Designing a minibinder against a Lokiarchaeota SCP2 domain

The target is an SCP2 domain-containing protein from a Candidatus Lokiarchaeota archaeon, and the sequence used may be just one domain of it.

Target sequence: MCPLFTGFPALIYSGLWTLKKFGILEREIPNATVLFLITDAPPAFQAIIKDGNFEMKRLEDIKKKEDLEDIRAEMAIALPSYYLLGSTDGFIRGMSEGVITIKNNNVLTILGKIASVF

Starting minibinder, 92 residues: SHFNTILGLVKLTAVNMLEGMSEEFKEELKKTFKLVLRILRKHDPEETESALNSPKFKQGVVDAVKKLAKLTGNEDKVDDVLKEMEDILKDD

Modelled complex:
């Protein structure tokens, strides 16, 4: 059964699926639950990575970065779509300027491993 | 760089096309790739078009699709996947 995701969730789903296909998810990516909020394309979605497999869920109630303050997420990142797609320097600037919100810096390790596939 | 971001999306999309993801999901991934290109063209038009028009990028697309097709046993699909990539990357 293939869940249908659209937009940026589809992008993340396909990245995780590719990592799973080539065994990278099992070998290199730790168990984690990561919440993504693309602030210009809500709602949030969650990736649950466990033992070389993953699940994704749309979180319809989480639409703004302020909603993350009360959420029970292990790891979370909120950012505008441009910063997800841009350069490393732009990402670092977004973090320093407060445009990118991170709960648990280990999310950066997970994102870096996903990005390394490309 | 936008060169690397776009080429990474080519690779991701090609894997999904080669490995038999549902047609419905493949269409959504194509729409998302076009959305990404629209965002990059809006915010950084010169860098985006410079990357897309460079011979290095164009050769990178061909090389990536051929490599992934070989790794997945789908070498007969290379031309179809390259045609789909050209459609995604063309200026709307």
């Amino acid at each position: 059964m293939c869940p249908l995701f659209t937009g940026f969730p589809a992008l993340i789903y396909s990245g995780l699926w590719t990592l799973k296909k080539f065994g990278i998810l099992e070998r290199e990516i730790p168990n984690a639950t990561v919440l993504f909020l693309i602030t210009d394309a809500p709602p949030a979605f969650q990736a649950i990575i466990k033992d070389g497999n993953f699940e994704m869920k749309r979180l319809e109630d989480i639409k703004k970065k302020e909603d993350l303050e009360d959420i029970r997420a292990e790891m979370a990142i909120a950012l505008p779509s441009y910063y997800l797609l841009g350069s490393t320097d732009g990402f670092i600037r977004g973090m320093s300027e407060g445009v990118i919100t991170i709960k648990n810096n280990n999310v950066l390790t997970i994102l870096g491993k996903i990005a390394s596939v490309f | 760089s936008h060169f690397n971001t776009i080429l990474g999306l080519v690779k991701l999309t090609a894997v999904n096309m080669l490995e038999g993801m549902s047609e419905e999901f493949k269409e959504e991934l194509k729409k998302t790739f076009k959305l990404v290109l629209r965002i990059l063209r809006k915010h950084d038009p010169e860098e985006t078009e410079s990357a897309l028009n460079s011979p290095k990028f164009k050769q990178g697309v061909v090389d990536a699709v051929k490599k992934l097709a070989k790794l997945t046993g789908n070498e007969d699909k290379v031309d179809d996947v390259l045609k789909e990539m050209e459609d995604i990357l063309k200026d709307d």

The site on the target is mostly helical. It includes aromatic F8, Y13, W17, F22 and Y82, aliphatic A10, L11 and L85, and polar S14, T18 and K21, with loop residues such as L4, T6, G7 and F118. All structures and effects on binding here come from computational prediction, not measurement. Each variant changes binder residues in the working design, the best one so far, and is compared with it.

Variant 1 makes L12E in the binder's first helix and I39M in its second. L12 rests against target S14 and F118, and I39 against target Y82 and L85. Would it be predicted to bind more weakly or more strongly?

Result: More weakly, most likely. E12 hydrogen bonds to target S14 and T18, and M39 adds target F8 and S81. The new bonds may not repay the cost of partly burying a charge.

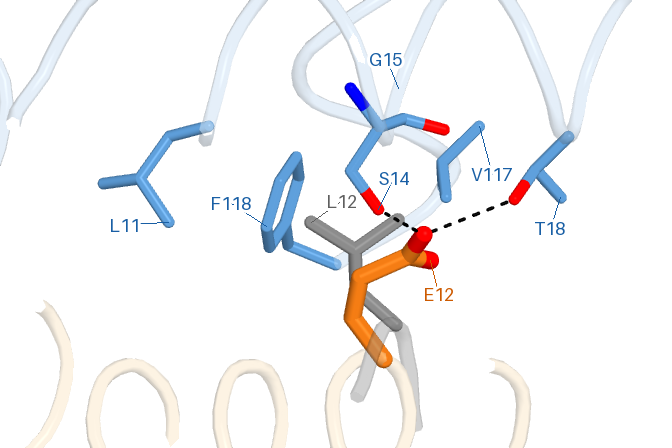
L12E is shown with the old side chain gray, the new one orange, and target residues including S14, T18 and F118 blue. Only one of the repeated predictions is pictured each time, with dashes for its possible hydrogen bonds; a bond that most other predictions lack is treated as absent in the text.

Variant 2 pairs L12T with D44F. L12 touches target S14 and F118, while the binder's loop residue D44 hydrogen bonds to target Y82. Is the predicted effect on binding a gain, a loss or neutral?

Result: A large loss. The binder cannot be placed reliably, so there are no contacts to interpret, though a phenylalanine side chain could not supply the aspartate's hydrogen bond.

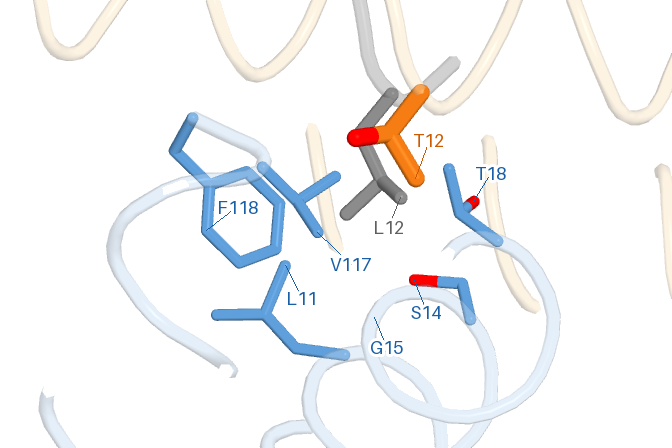
L12T is shown with target L11, S14 and F118.

Variant 3 combines E19M, E24F and T32Y. E19, in a loop, forms a salt bridge with target K21 and touches W17. In the second helix, E24 meets target L4, and T32 hydrogen bonds to the target's G7 backbone. Is this bad news for binding?

Result: Yes, predicted binding suffers badly, and no dependable bound arrangement emerges. Removing the salt bridge or crowding the target backbone with tyrosine could be responsible.

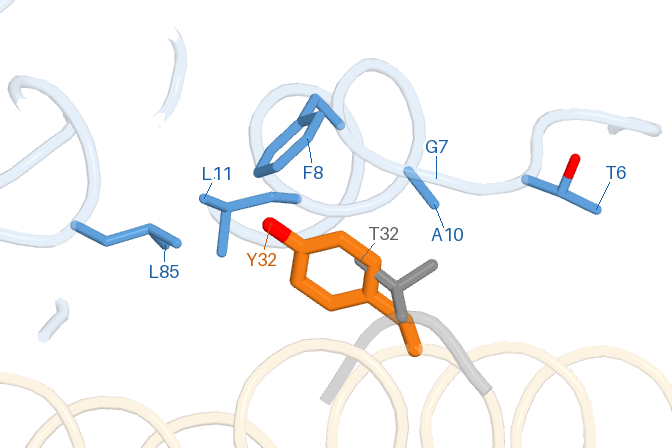
T32Y is shown with target T6, G7 and F8.

Variant 4 carries V15D in the first helix with E24G and L29Y in the second. The original residues contact target F22, L4 and S14, respectively. Should we expect weaker or stronger binding?

Result: Much weaker, by prediction. The binder's placement is uncertain. A charge beside an aromatic ring, a helix-loosening glycine and a bulky tyrosine are all plausible liabilities.

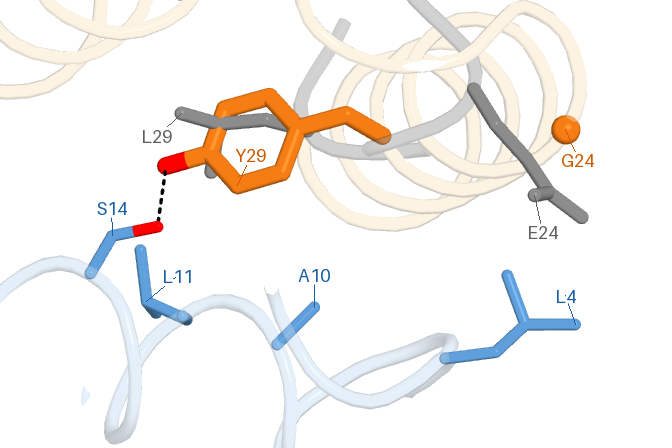
L29Y and E24G are shown with target L4, A10, L11 and S14.

Variant 5 makes V36A and E46D. V36, in the second helix, sits against target L85, while E46, in the third, has no lasting contact with the target. Gain, loss or neutral?

Result: A predicted gain, and both changes enter the working design. A36 still touches target L85, and binder L12 now reaches target L11. The smaller side chain may let the helices settle closer, although a contribution from E46D cannot be excluded.

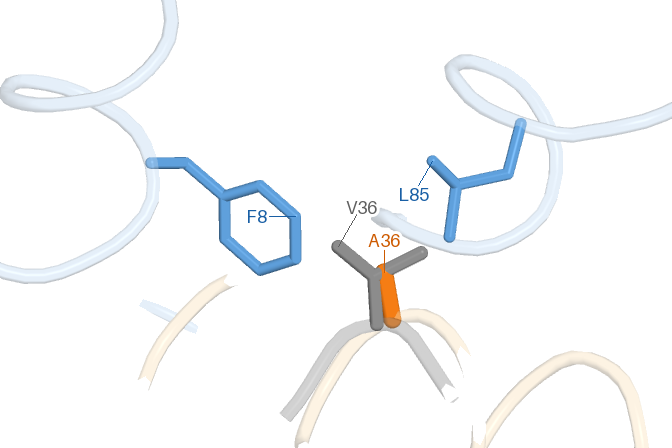
V36A is shown with target F8 and L85.

Variant 6 changes neighbours in the second helix, L35F and A36T. L35 lies against target F8, and A36 against target L85. Does this spell trouble for binding?

Result: Yes, predicted binding falls sharply. Both new residues keep the same partners, so the contacts do not explain the drop. The extra bulk may fit poorly.

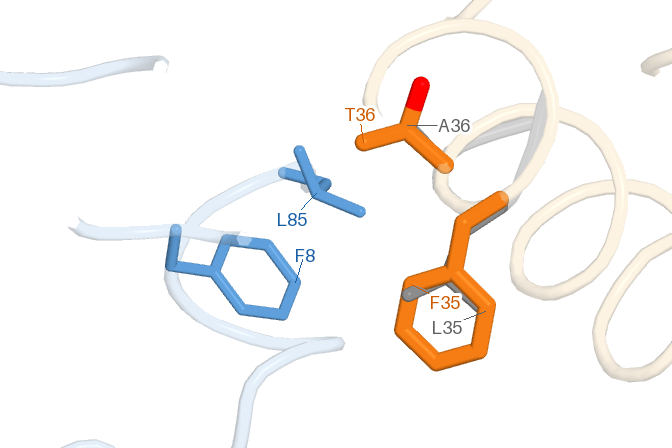
A36T and L35F are shown with target F8 and L85.

Variant 7 alters the loop between the binder's first two helices with E19N and M21N. Both original residues touch target W17, and E19 pairs with the charge of target K21. Would binding be weaker or stronger?

Result: Weaker, the prediction says. Both asparagines still meet target W17, but the salt bridge is gone. That loss, or poorer hydrophobic cover for the tryptophan, probably matters.

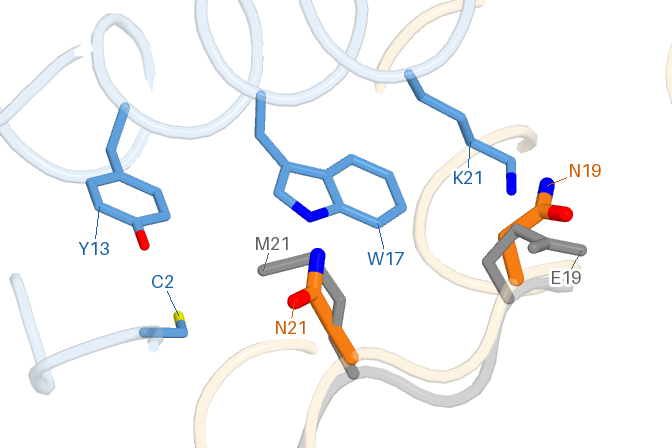
E19N and M21N are shown with target Y13, W17 and K21.

Variant 8 brings F25L and A36L to the second helix. F25 spans target A10, Y13 and S14, and A36 meets target L85. Does this count as a gain, a loss or neutral?

Result: A large predicted loss. L25 retains only target Y13. L36 adds target F8, but binder L9 and L12 lose target L11. Leucine may be too small at 25 and large enough at 36 to prop the surfaces apart.

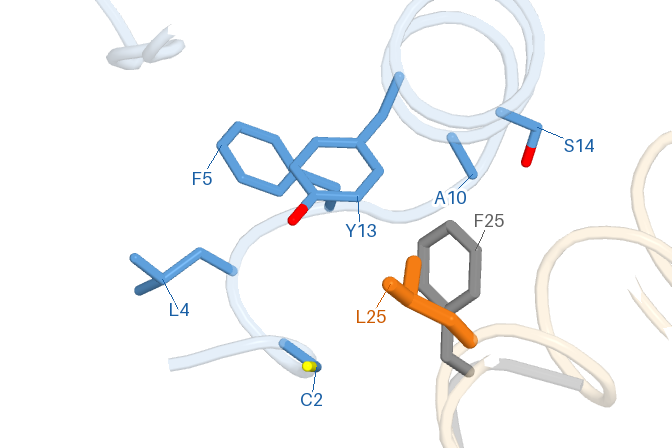
F25L is shown with target A10, Y13 and S14.

Variant 9 makes G60A in the binder's fourth helix and M85I in its fifth. Neither original residue consistently touches the target. Is this bad news for binding?

Result: Yes, predicted binding suffers. The new residues make no regular target contact either, leaving the result unexplained at the interface. The binder's own packing may be disturbed.

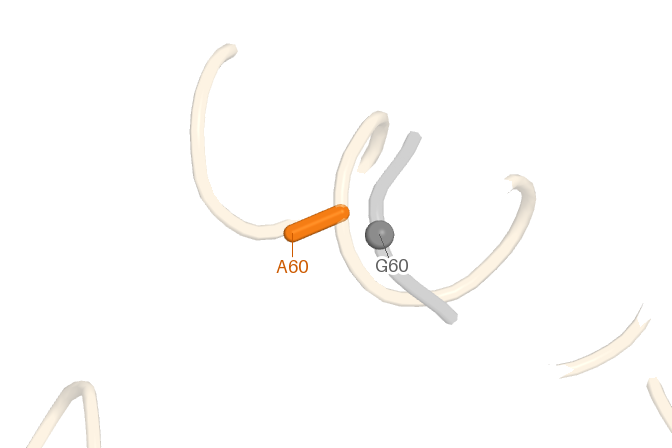
G60A is shown with no target residue near enough to draw.

Variant 10 joins L12E with L40Q. L12 now contacts target L11, S14 and F118, and L40, in the second helix, touches target L85. Weaker than the working design, or stronger?

Result: Far weaker, as modelled. E12 keeps its partners and hydrogen bonds to target S14 and the G15 backbone, while Q40 stays against target L85. Stripping water from polar groups beside greasy residues likely costs more than the bonds return.

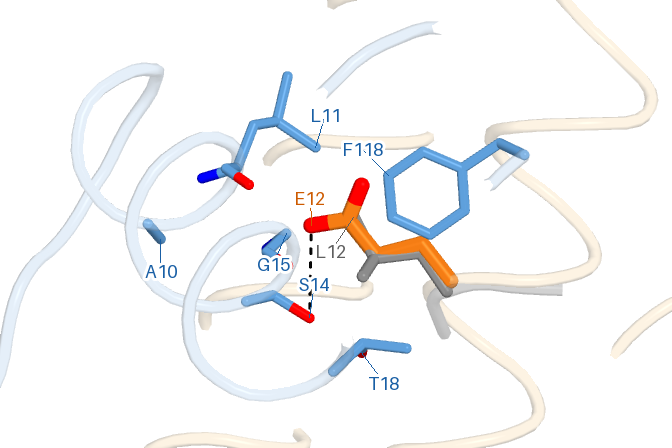
L12E is shown with target L11, S14, G15 and F118.

Variant 11 combines L29V and A36L. L29 lies across target L11 and S14, and A36 against target L85. Which label fits: gain, loss or neutral?

Result: A heavy predicted loss. V29 only grazes target A10 and S14. L36 adds target F8 and L11, yet binder L35 loses target F8 and binder I39 loses target Y82. This suggests too little reach at 29 and a wedge at 36.

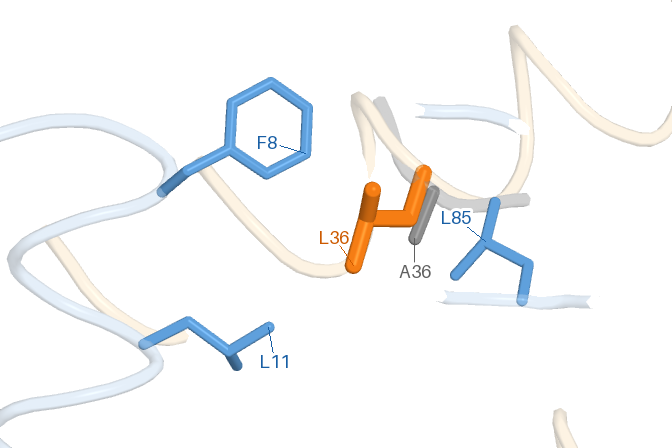
A36L is shown with target F8, L11 and L85.

Variant 12 carries K11R, E28K and I39V. Binder K11, in the first helix, brushes target F118. In the second, E28 touches target T6, and I39 meets target Y82 and L85. Does binding stand to suffer?

Result: Yes, severely, by prediction. All three positions keep their partners, though binder L29 loses target L11. The contacts say little about whether the charge reversal, the shorter valine or the arginine is responsible.

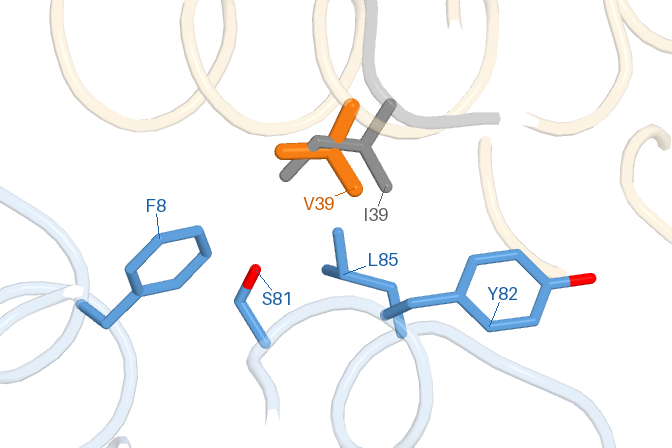
I39V is shown with target F8, Y82 and L85.

Variant 13 pairs M21I with E28Y. Binder M21 leans on target W17, and E28 on target T6. Would it bind more weakly or more strongly?

Result: More weakly, in the prediction. I21 adds target Y13, but Y28 finds no stable partner and binder E19 loses target W17. The added packing apparently fails to cover those losses.

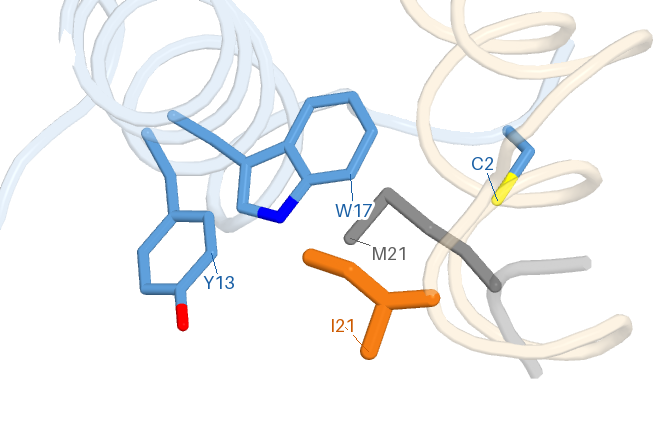
M21I is shown with target C2, Y13 and W17.

Variant 14 makes V15T and L40I. In the working design, V15 contacts target T18 and L40 contacts target L85. Is this a gain, a loss or neutral?

Result: A large computed loss. T15 merely skims target W17, T18 and F22. I40 keeps target L85, while binder D44 no longer rests against target Y82. Polarity at 15 or branching at 40 may matter even when size hardly changes.

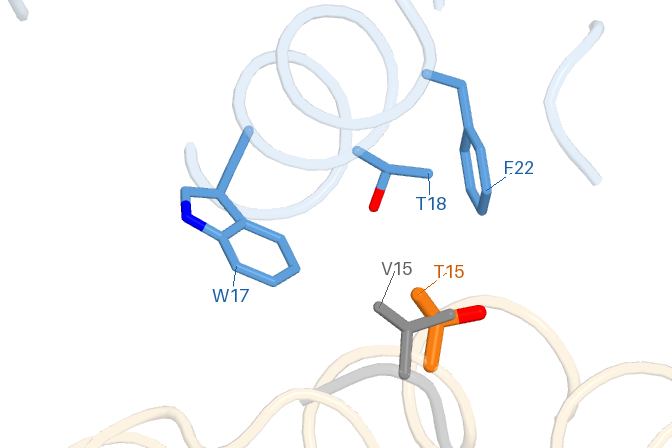
V15T is shown with target W17, T18 and F22.

Variant 15 combines N16R and F25Y. N16, in the first helix, lightly touches target S14, W17 and T18, and F25 covers target A10, Y13 and S14. Bad news for binding?

Result: Yes, predicted binding drops steeply. R16 hydrogen bonds to target S14 and lies against W17, but Y25 trades its former partners for target L4. Displacement of that ring may outweigh the new bond.

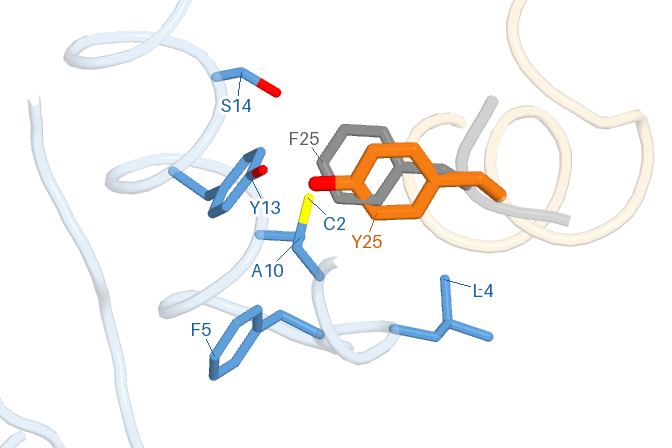
F25Y is shown with target L4, A10, Y13 and S14.

Variant 16 carries F25W, L29H and T72W. F25 contacts target A10, Y13 and S14, and L29 contacts target L11 and S14. T72, in the fourth helix, has no regular target partner. Weaker or stronger?

Result: Much weaker, as computed. W72 reaches target K21 and F22, and W25 adds target C2, but both W25 and H29 lose target S14. New contacts at the edge seem unable to replace a close fit in the middle.

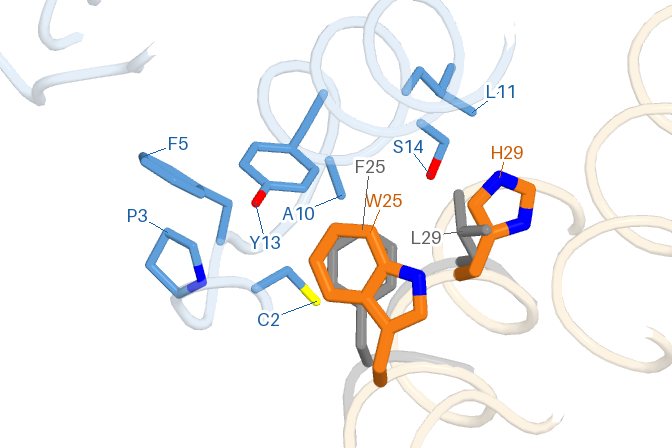
F25W and L29H are shown with target C2, A10, L11, Y13 and S14.

Variant 17 makes L9M, L12I and F25H. L9, in the first helix, touches target L11. L12 meets target L11, S14 and F118, and F25 meets target A10, Y13 and S14. Gain, loss or neutral?

Result: A predicted gain, and all three changes are kept. M9 holds target L11, and I12 contacts target S14, G15 and F118. H25 sits against target Y13 and hydrogen bonds to target S14, while binder N16 gains a hydrogen bond to target T18. A compact polar ring may suit this mixed patch, but no single change can be given the credit.

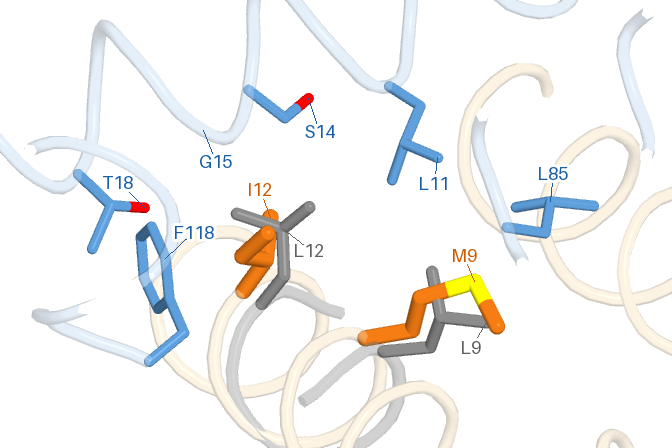
L12I and L9M are shown with target L11, S14, G15 and F118.

Variant 17 is the best design overall. It carries L9M, L12I, F25H, V36A and E46D, has a confidently modelled interface, and is predicted to bind far better than the start.

Final sequence: SHFNTILGMVKITAVNMLEGMSEEHKEELKKTFKLALRILRKHDPDETESALNSPKFKQGVVDAVKKLAKLTGNEDKVDDVLKEMEDILKDD

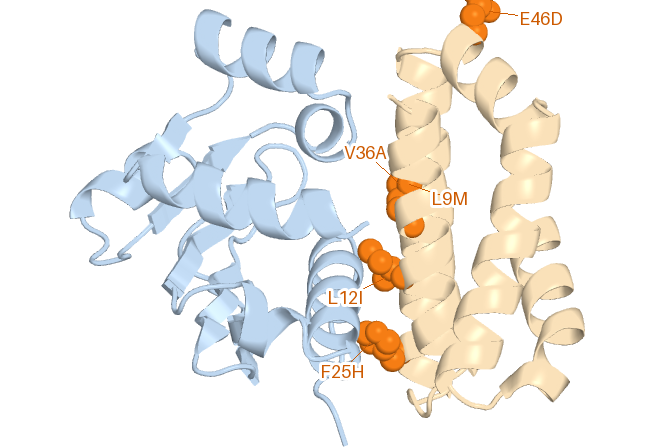
The final complex is shown with the target pale blue, the binder pale orange, and side chains that differ from the start as orange spheres.

What does this target want from a binder? Every variant bundles changes, so the preferences at single positions are inferences. In the first helix, the predictions favor hydrophobic side chains: M9 against target L11, I12 against target G15 and F118, and V15 against target W17, T18 and F22. In the second, they favor a compact ring at 25 that engages both target Y13 and S14, leucine at 29, and a small alanine at 36, with L35, I39 and L40 covering the target's F8, Y82 and L85 patch.

The favored design also has polar links from binder T5 and T32 to the target backbone at L85 and G7, and from binder N16, E19 and D44 to target T18, K21 and Y82, respectively. The predictions argue against acidic or hydroxyl side chains at binder positions 12 and 15, extra bulk at 36, replacements at 25 that lose target S14, and removal of the E19 salt bridge. Added hydrogen bonds are no guarantee of better predicted binding, and seem to help only when the surrounding hydrophobic fit is preserved.